User: The target is an SRPBCC domain-containing protein from an Acidimicrobiales bacterium, and the binder is an antibody Fv. How does the starting design sit on it?

Target: MFDHPPVRTFRIFVDRINEWWDQRLHPEARTVLEAAPGGDFKQLWSSGGAFLATVAQVDAPYRLRLVGPLAIARPAHSVVEITFEPTPDGQGTVLVLHHECIGAVSPDTGATYERSWQDLIGRAFADRLRAG

Starting design: VH: EVQLVESGGGLVQPGGSLRLSCAASGFTYNNSWTNWVRQAPGKGLEWVANINDDGSDIYYVDSVRGRFTISRDNAKNSLYLQMNSLRAEDTAVYYCARTSVEGFLGTYFPLAYWGQGTLVTVSS VL: DIQMTQSPSTLSASVGDRVTITCRASQSIFHFLAWYQQKPRKAPKLLIYKASTLQSGVPSRFSGSGSGTEFTLTISSLQPDDFATYYCQQVYEVPYTFGGGTKVEIK

In silico complex, binder last:
């Protein structure tokens, strides 16, 4: 739960993603999220980049759906559904993230994903949002 | 469990060459990076270079670019730093260090695992 | 290149003291900052990453804070094992520069 309305929460999430997304595939990686249907979620660096997902649905400022491999080197496909639900007074946001992955996954893949999402959203994004 | 052991340090004259080795044990996959970090006697830490697990991406600090070459031999689970055209300012303890393997979309680039270091002295 | 400036360069303290070390970046590095502890003739040890996340096995008396350009390492109650040199490092862009270090000495 965050202390900002969905418009601001969504805007920081999408527009400032390179400022808070701190898991990187490459030392010079910049994270890009184009929040439009068919837009890219990717990391770019001077010599190349990595595709993470395509934006399958955007209902700004309330919903973002990503579909793709998330840079997993094995055959795998993920759907990440993110919703930004207003609190009853309209001054806050409940962010709900649901991640489903099918394919070549290991027994500890779920725990790794959960730790990473908790860190990225519950810490990195939360800290960036508080900083304005 | 990752363990790192450096070797190959020694005394060398300016303009000379030296090859450092880093033997790794334990294994990590999924976007880990191995780094060389050096520390001149009585001085602070300096990041020198890194290389990813398959050797496809390599970065150097500008002061060593063109003189140092990082490489790896995955069959021996070993990392190498070839140092050519050595200068007095290259005198340092050289550490081999690796990033964490905690992220599913990459790594945090702070260095979670360190070797004990090997001393390189460049002196007439 | 991003310069990292630590202060103080040397700090004298007694066991039980609260110790604060500051690190400043020449441009925003958001929270791409790590703290390391190094004892004489030993390799550095990672204490904190992402500015405020404690590495596994690090005592809870260590904490980190800050974002952007200004960061702080705090030791809430200094122990004998904590007399060492501390380095910050930015990991936002290569080269991954370190601060100059802060030596914590027995008063």
């Amino acid at each position: 739960m965050f202390d900002h309305p969905p418009v601001r929460t969504f805007r920081i999430f999408v527009d400032r993603i390179n400022e808070w997304w701190d898991q990187r595939l490459h030392p010079e990686a910049r994270t890009v999220l184009e929040a439009a249907p068919g837009g890219d979620f990717k990391q770019l660096w001077s010599s190349g980049g990595a595709f993470l997902a395509t934006v399958a649905q955007v209902d700004a400022p309330y919903r973002l759906r990503l579909v793709g491999p998330l840079a997993i080197a094995r055959p795998a496909h993920s759907v990440v559904e993110i919703t930004f639900e207003p609190t009853p007074d309209g001054q806050g946001t409940v962010l709900v993230l649901h991640h489903e992955c099918i394919g070549a996954v290991s027994p500890d893949t779920g725990a790794t994903y959960e730790r990473s999402w908790q860190d990225l959203i519950g810490r990195a994004f939360a800290d960036r949002l508080r900083a304005g | 469990e990752v363990q790192l052991v450096e070797s190959g340090g020694g005394l060398v004259q300016p303009g000379g060459s030296l090859r450092l080795s880093c033997a790794a044990s334990g294994f990590t996959y999924n976007n880990s990076w191995t780094n060389w970090v050096r520390q001149a006697p009585g001085k602070g830490l300096e990041w020198v270079a890194n290389i990813n697990d398959d050797g496809s991406d390599i970065y150097y600090v500008d002061s060593v670019r063109g003189r140092f070459t990082i490489s790896r031999d995955n069959a021996k689970n070993s990392l190498y730093l070839q140092m050519n055209s050595l200068r007095a300012e290259d005198t340092a303890v050289y550490y081999c260090a690796r990033t964490s393997v905690e992220g599913f979309l990459g790594t945090y680039f702070p260095l979670a695992y360190w070797g004990q270091g090997t001393l390189v002295t460049v002196s007439s | 290149d991003i310069q990292m400036t630590q202060s103080p360069s040397t700090l004298s303290a007694s066991v039980g003291d609260r110790v604060t070390i500051t690190c400043r970046a020449s441009q925003s590095i958001f929270h791409f900052l790590a703290w390391y502890q190094q004892k004489p003739r030993k390799a550095p040890k990672l204490l904190i990453y992402k500015a405020s996340t404690l590495q596994s096995g690090v005592p809870s008396r260590f904490s980190g804070s800050g974002s952007g350009t200004e960061f702080t390492l705090t030791i809430s109650s200094l122990q004998p094992d904590d007399f060492a040199t501390y380095y910050c490092q930015q990991v936002y862009e290569v080269p991954y520069t370190f601060g100059g270090g802060t030596k914590v000495e027995i008063k």

Advisor: All structures and binding outcomes here are computed predictions, not assay measurements. Numbering runs sequentially along the heavy chain (HC), light chain (LC) and target.

In CDR-H3, HC Phe104 and Leu105 lie against a hydrophobic patch formed by target Trp21, Leu70, Tyr113 and Trp117. Both chains grip the target loop from Asp22 to Glu28, with HC Thr107, LC Val91 and LC Tyr92 hydrogen bonding to its Arg24 through their backbones.

User: How do glutamate in place of HC Asn50, aspartate in place of LC His31 and histidine in place of LC Phe32 alter the interaction?

Advisor: The predicted interaction is diminished, so the starting design remains the current lead. Originally, HC Asn50 grazes target Pro27, LC His31 rests on Trp20, and LC Phe32 on Asp22 and Arg24. The variant has no reliable pose, though adding acids near an already acidic loop may be unfavorable.

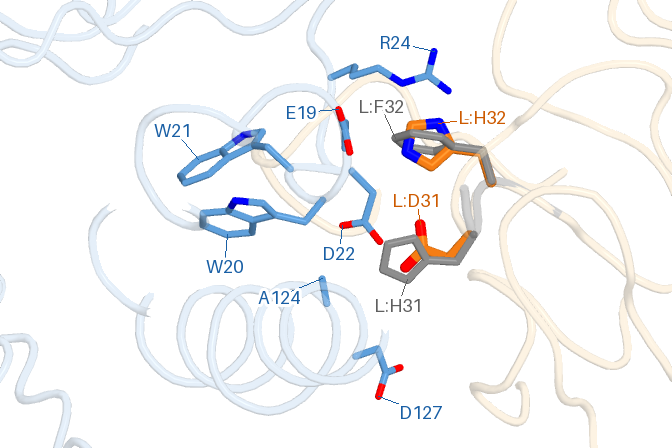
LC Asp31 and His32 overlaid on the earlier pose near target Trp20, Asp22 and Arg24, with old side chains gray, new ones orange and target residues blue. The close-ups each come from a single predicted structure, whose polar contacts are dashed; the text goes by what most predictions agree on, which may be fewer bonds.

User: Are tyrosines in place of HC Phe104 and LC Thr53, with isoleucine in place of LC Val91, tolerated without loss of affinity?

Advisor: No, predicted affinity falls. In the current lead, HC Phe104 sits in the hydrophobic patch, LC Thr53 hydrogen bonds to target Arg123, and LC Val91 to Arg24. Each replacement is bulkier, so crowding is possible, but the variant's placement is too uncertain to say.

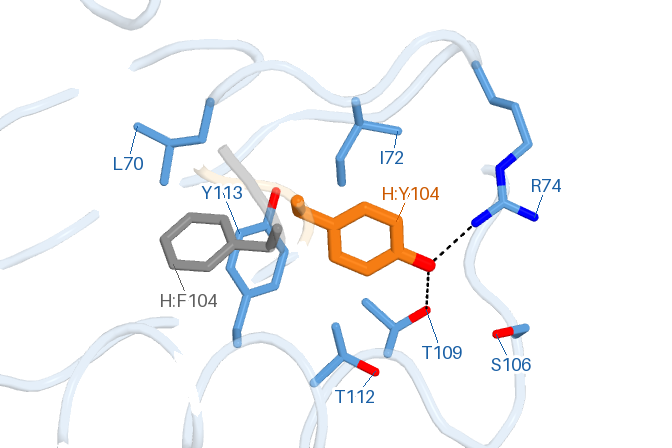
Tyrosine in place of HC Phe104, near target Leu70, Ile72 and Tyr113.

User: Summarise the binding consequence of phenylalanine in place of HC Leu105.

Advisor: Predicted binding is enhanced, and this becomes the current lead. Leucine touches target Trp21 and Leu70. Phenylalanine keeps both, adds Leu52, Tyr113, Ser116, Trp117 and Leu120, and makes backbone hydrogen bonds to Gln23 and Gln43. Neighboring HC Phe104 shifts from Leu70 toward Ile72 and Thr112. The larger ring appears to fill a pocket that leucine only partly occupies.

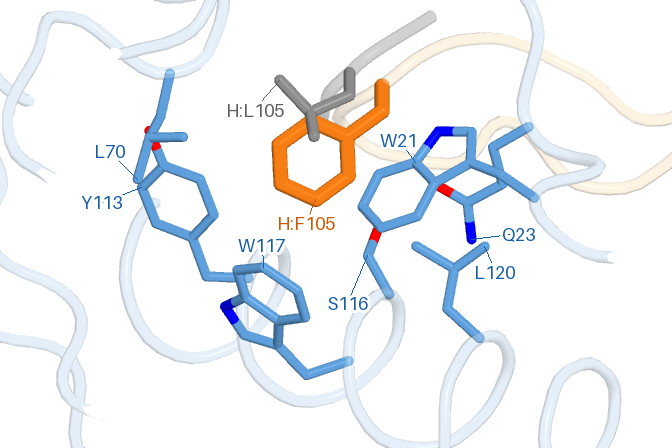
Phenylalanine in place of HC Leu105, among target Trp21, Leu70, Tyr113, Trp117 and Leu120.

User: What does arginine in place of LC Phe32 do to the interaction?

Advisor: The predicted interaction is essentially unaltered, and the substitution is not kept. Phenylalanine lies against target Asp22 and Arg24. Arginine forms a salt bridge with Asp22 and hydrogen bonds to the backbones of Asn18 and Trp21, but its positive charge near Arg24 may offset those gains.

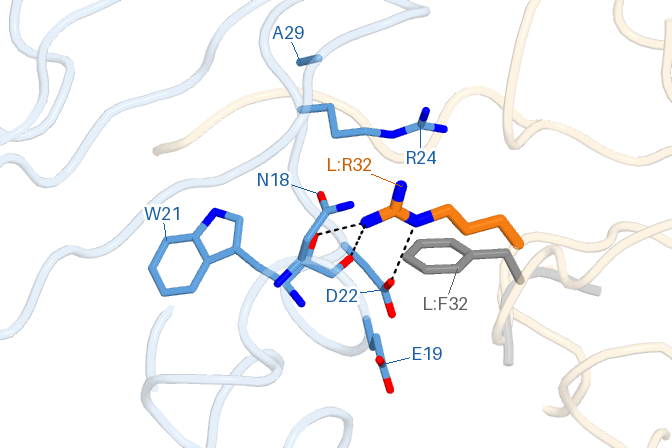
Arginine in place of LC Phe32, beside target Asn18, Trp21, Asp22 and Arg24.

User: Does affinity survive histidine in place of HC Asp57, tryptophan in place of HC Phe109 and arginine in place of LC Phe30?

Advisor: No, predicted affinity drops sharply. In the current lead, HC Asp57 brushes target His26, HC Phe109 nestles against Arg24, His26 and Pro27, and LC Phe30 touches Glu19. Tryptophan may be too large for that niche, but with no dependable pose the cause stays open.

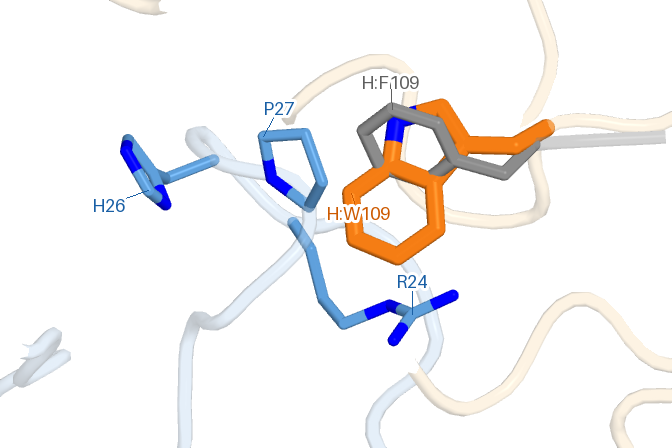
Tryptophan in place of HC Phe109, overlaid on the earlier pose by target Arg24, His26 and Pro27.

User: What follows for binding from phenylalanine in place of HC Tyr59, asparagine in place of HC Phe104 and leucine in place of HC Gly106?

Advisor: Predicted binding is greatly reduced, and no convincing pose emerges. Phenylalanine lacks the hydroxyl that lets Tyr59 hydrogen bond to target His26. Asparagine removes a ring lying against Ile72 and Tyr113, and leucine adds bulk where glycine skirts Gln23, Arg24 and Leu25. Any of these could contribute.

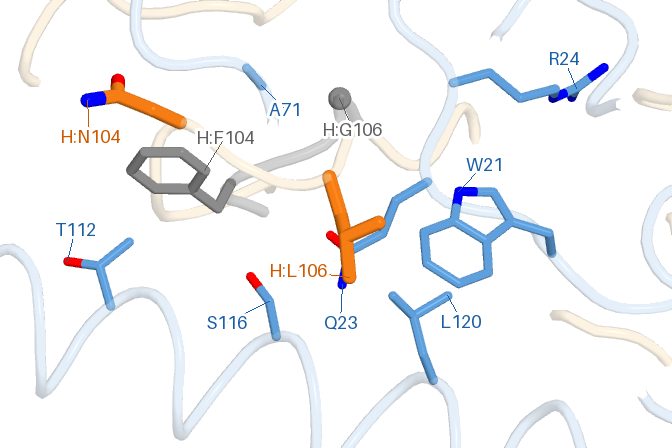
HC Asn104 and Leu106 overlaid on the earlier pose near target Gln23, Arg24 and Thr112.

User: How does threonine in place of HC Tyr108 change the interaction?

Advisor: It leaves the predicted interaction about the same, and the current lead stands. Tyrosine contacts target Asp22 and hydrogen bonds to Gln23 and Asp119, whereas threonine touches only Asp22. Those hydrogen bonds apparently contribute little overall.

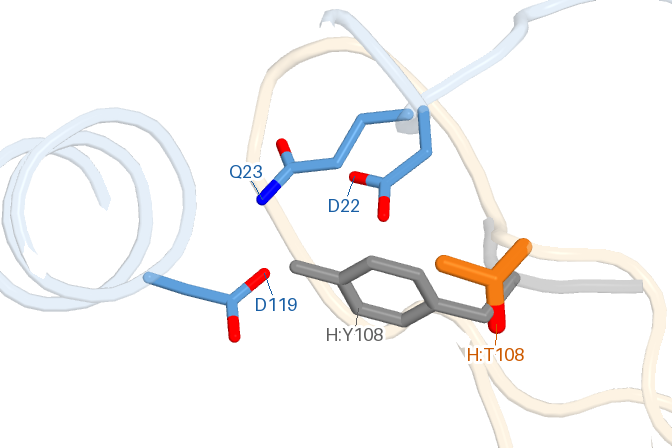
Threonine in place of HC Tyr108, near target Asp22, Gln23 and Asp119.

User: Is affinity retained with valine in place of HC Gly106, threonine in place of HC Tyr108 and isoleucine in place of LC Val94?

Advisor: No, affinity is predicted to decline. HC Val106 only grazes target Arg24 and Leu25, while HC Thr108 leaves Asp22 for Arg24, His26 and Pro27. LC Ile94 keeps Pro27 but loses Glu28, and HC Phe104 and Phe105 lose their backbone bonds to Gln23. Since threonine alone is neutral, this rearrangement may reflect a need for glycine's small size or flexibility, though that substitution is not isolated.

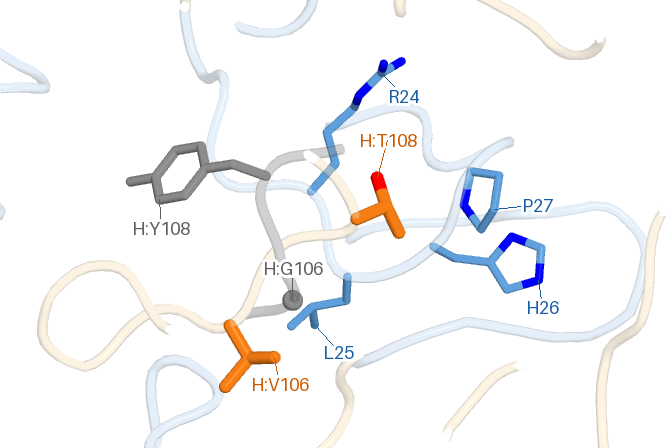
HC Val106 and Thr108 by target Arg24, Leu25, His26 and Pro27, with the earlier binder overlaid on the new pose.

User: Summarise what valine in place of HC Tyr108 means for binding.

Advisor: Predicted binding is virtually unaltered, so tyrosine stays. Like threonine, valine keeps target Asp22 and gives up Gln23 and Asp119, while LC Thr53 switches its hydrogen bond from Arg123 to Asp127. Position 108 seems to need neither a ring nor a hydroxyl.

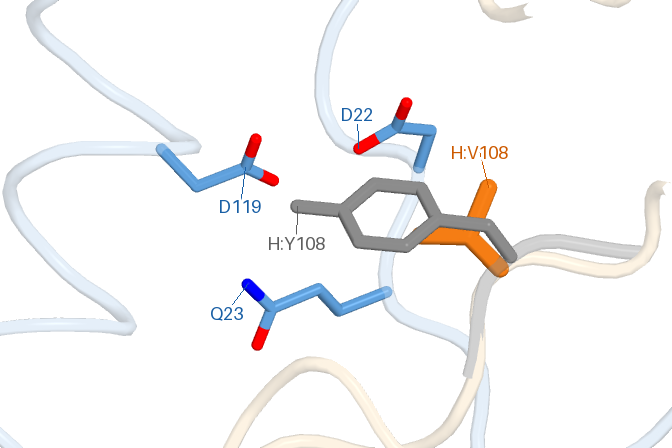
Valine in place of HC Tyr108, near target Asp22, Gln23 and Asp119.

User: How is the interaction affected by serine in place of HC Asp57, arginine in place of LC Phe32 and tryptophan in place of LC Tyr96?

Advisor: The predicted interaction is enhanced, and all three enter the current lead. HC Ser57 hydrogen bonds to target His26, which aspartate hardly reaches. LC Arg32 again engages Asn18, Trp21 and Asp22. LC Trp96 still rests on Pro27, without tyrosine's hydrogen bond to its backbone. Arginine alone is neutral, so the gain probably involves one or both of the others.

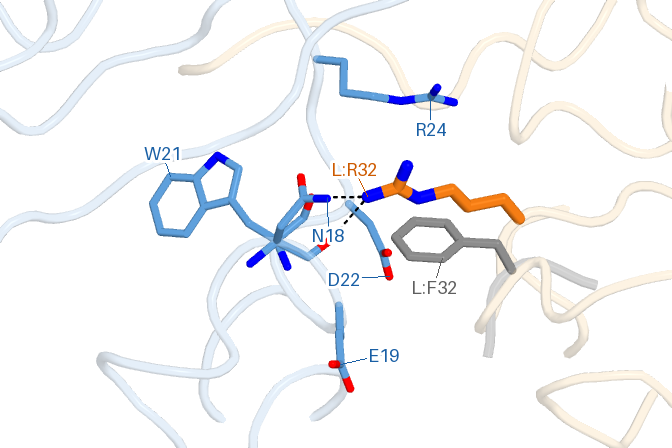
Arginine in place of LC Phe32, with target Asn18, Trp21, Asp22 and Arg24.

User: Are lysine in place of HC Ser57, serine in place of HC Thr107 and tyrosine in place of LC Phe30 tolerated?

Advisor: No, some predicted affinity is lost. HC Lys57 touches target His26 without serine's hydrogen bond, and HC Trp33 loses contact with that histidine. HC Ser107 keeps the backbone bond to Arg24, and LC Tyr30 stays on Glu19. A looser hold on His26 is therefore a plausible cause.

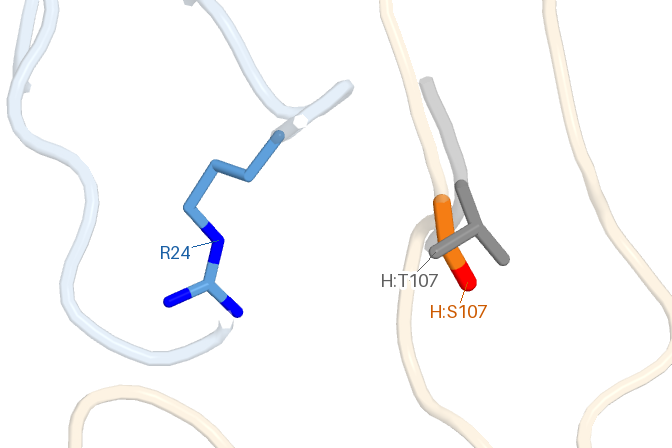
Serine in place of HC Thr107, beside target Arg24.

User: What is the binding consequence of proline in place of HC Phe104, threonine in place of HC Tyr108 and isoleucine in place of LC Val94?

Advisor: Enhanced binding is predicted, making this the current lead. HC Pro104 retains target Thr112 and Tyr113 but gives up Ile72 and the backbone bonds to Gln23 and Ser116. HC Thr108 touches Asp22 and Gln23, and LC Ile94 stays on Pro27. HC Phe105 gains a backbone bond with Leu25, while LC Arg32 loses its salt bridge. Proline may stiffen CDR-H3 in a useful shape, although its effect is not separated from the others.

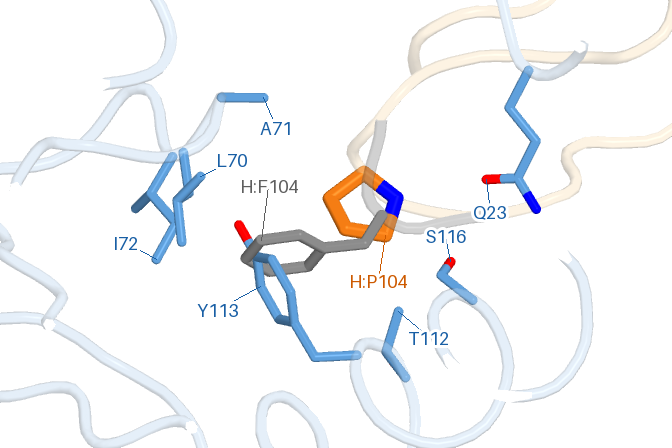
Proline in place of HC Phe104, near target Thr112, Tyr113 and Ser116.

User: How do asparagine in place of HC Tyr59, tryptophan in place of LC Arg32 and aspartate in place of LC Tyr92 alter the interaction?

Advisor: The predicted interaction is diminished. HC Tyr59 hydrogen bonds to target His26 and Glu28, whereas asparagine scarcely reaches Pro27. LC Trp32 contacts Asp22 and Arg24 but loses the bonds to Asn18 and Trp21. LC Asp92 trades a backbone bond to Arg24 for a salt bridge with target Arg30, which seemingly cannot make up for the weaker grip on the loop.

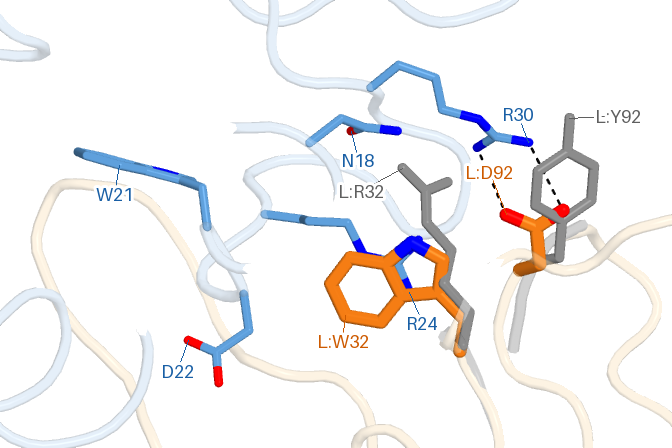
LC Trp32 and Asp92 near target Asp22, Arg24 and Arg30, with the earlier binder overlaid on the new pose.

User: Does affinity hold with tryptophan in place of HC Tyr59, leucine in place of HC Gly106 and valine in place of LC Thr53?

Advisor: No, a large loss is predicted, with no trustworthy pose. The substitutions remove the hydroxyls with which HC Tyr59 reaches target His26 and Glu28 and LC Thr53 reaches Arg123. Leucine may also crowd the loop around Arg24, but individual effects cannot be resolved.

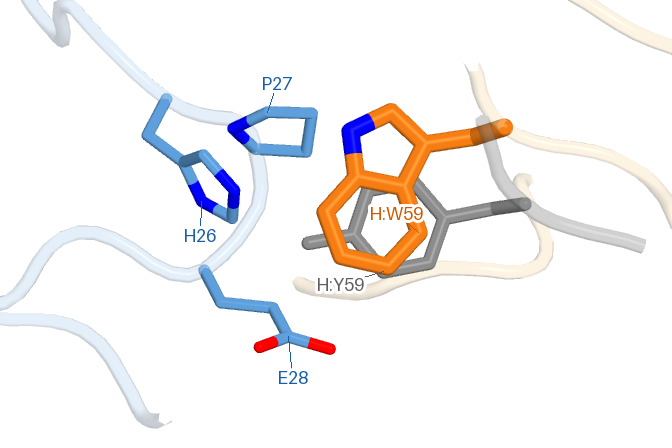
Tryptophan in place of HC Tyr59, near target His26, Pro27 and Glu28.

User: Summarise the effect on binding of phenylalanine in place of HC Thr107 and asparagine in place of HC Pro110.

Advisor: Predicted binding is enhanced, and both are kept. Phe107 preserves the backbone bond with target Arg24, and neither residue at 110 makes lasting target contact. HC Pro104 gains Ser116, while HC Phe105 loses it and trades its bond to Gln43 for one to Gln23. These contacts do not clearly explain the gain, which may come from a reshaped CDR-H3.

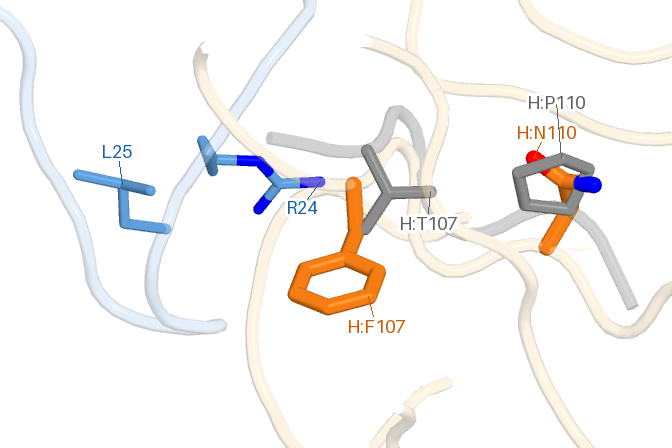
HC Phe107 and Asn110, with target Arg24 and Leu25.

User: Which design is best overall, and what does this target want?

Advisor: That last variant is best, with a confidently modelled interface and far better predicted binding than the start.

Final design: VH: EVQLVESGGGLVQPGGSLRLSCAASGFTYNNSWTNWVRQAPGKGLEWVANINDDGSSIYYVDSVRGRFTISRDNAKNSLYLQMNSLRAEDTAVYYCARTSVEGPFGFTFNLAYWGQGTLVTVSS VL: DIQMTQSPSTLSASVGDRVTITCRASQSIFHRLAWYQQKPRKAPKLLIYKASTLQSGVPSRFSGSGSGTEFTLTISSLQPDDFATYYCQQVYEIPWTFGGGTKVEIK

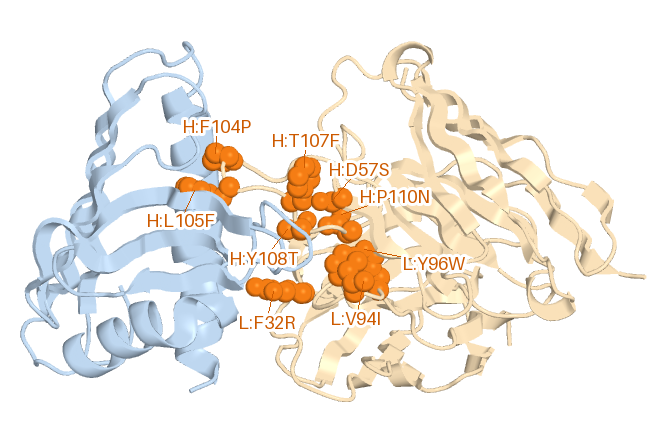
The final complex, with the target pale blue, the binder pale orange and side chains that differ from the start as orange spheres.

The predictions most clearly favor phenylalanine at HC 105, filling the pocket of target Trp21, Leu52, Leu70, Tyr113, Trp117 and Leu120. They also favor a close grip on the adjoining loop. Backbone bonds from HC 107, LC 91 and LC 92 hold Arg24, while aromatic HC Trp33, Tyr59 and Phe109 and LC Trp96 surround His26 and Pro27.

HC Ser57, Pro104, Phe107 and Asn110 and LC Arg32, Ile94 and Trp96 are favored only as parts of combinations. HC 108 accepts a small side chain, polar or not.

The predictions argue against adding bulk at HC Gly106, replacing HC Tyr59 or giving up hydrogen bonds to target His26, though each warning rests on variants with several substitutions. A new salt bridge does not by itself ensure better predicted binding.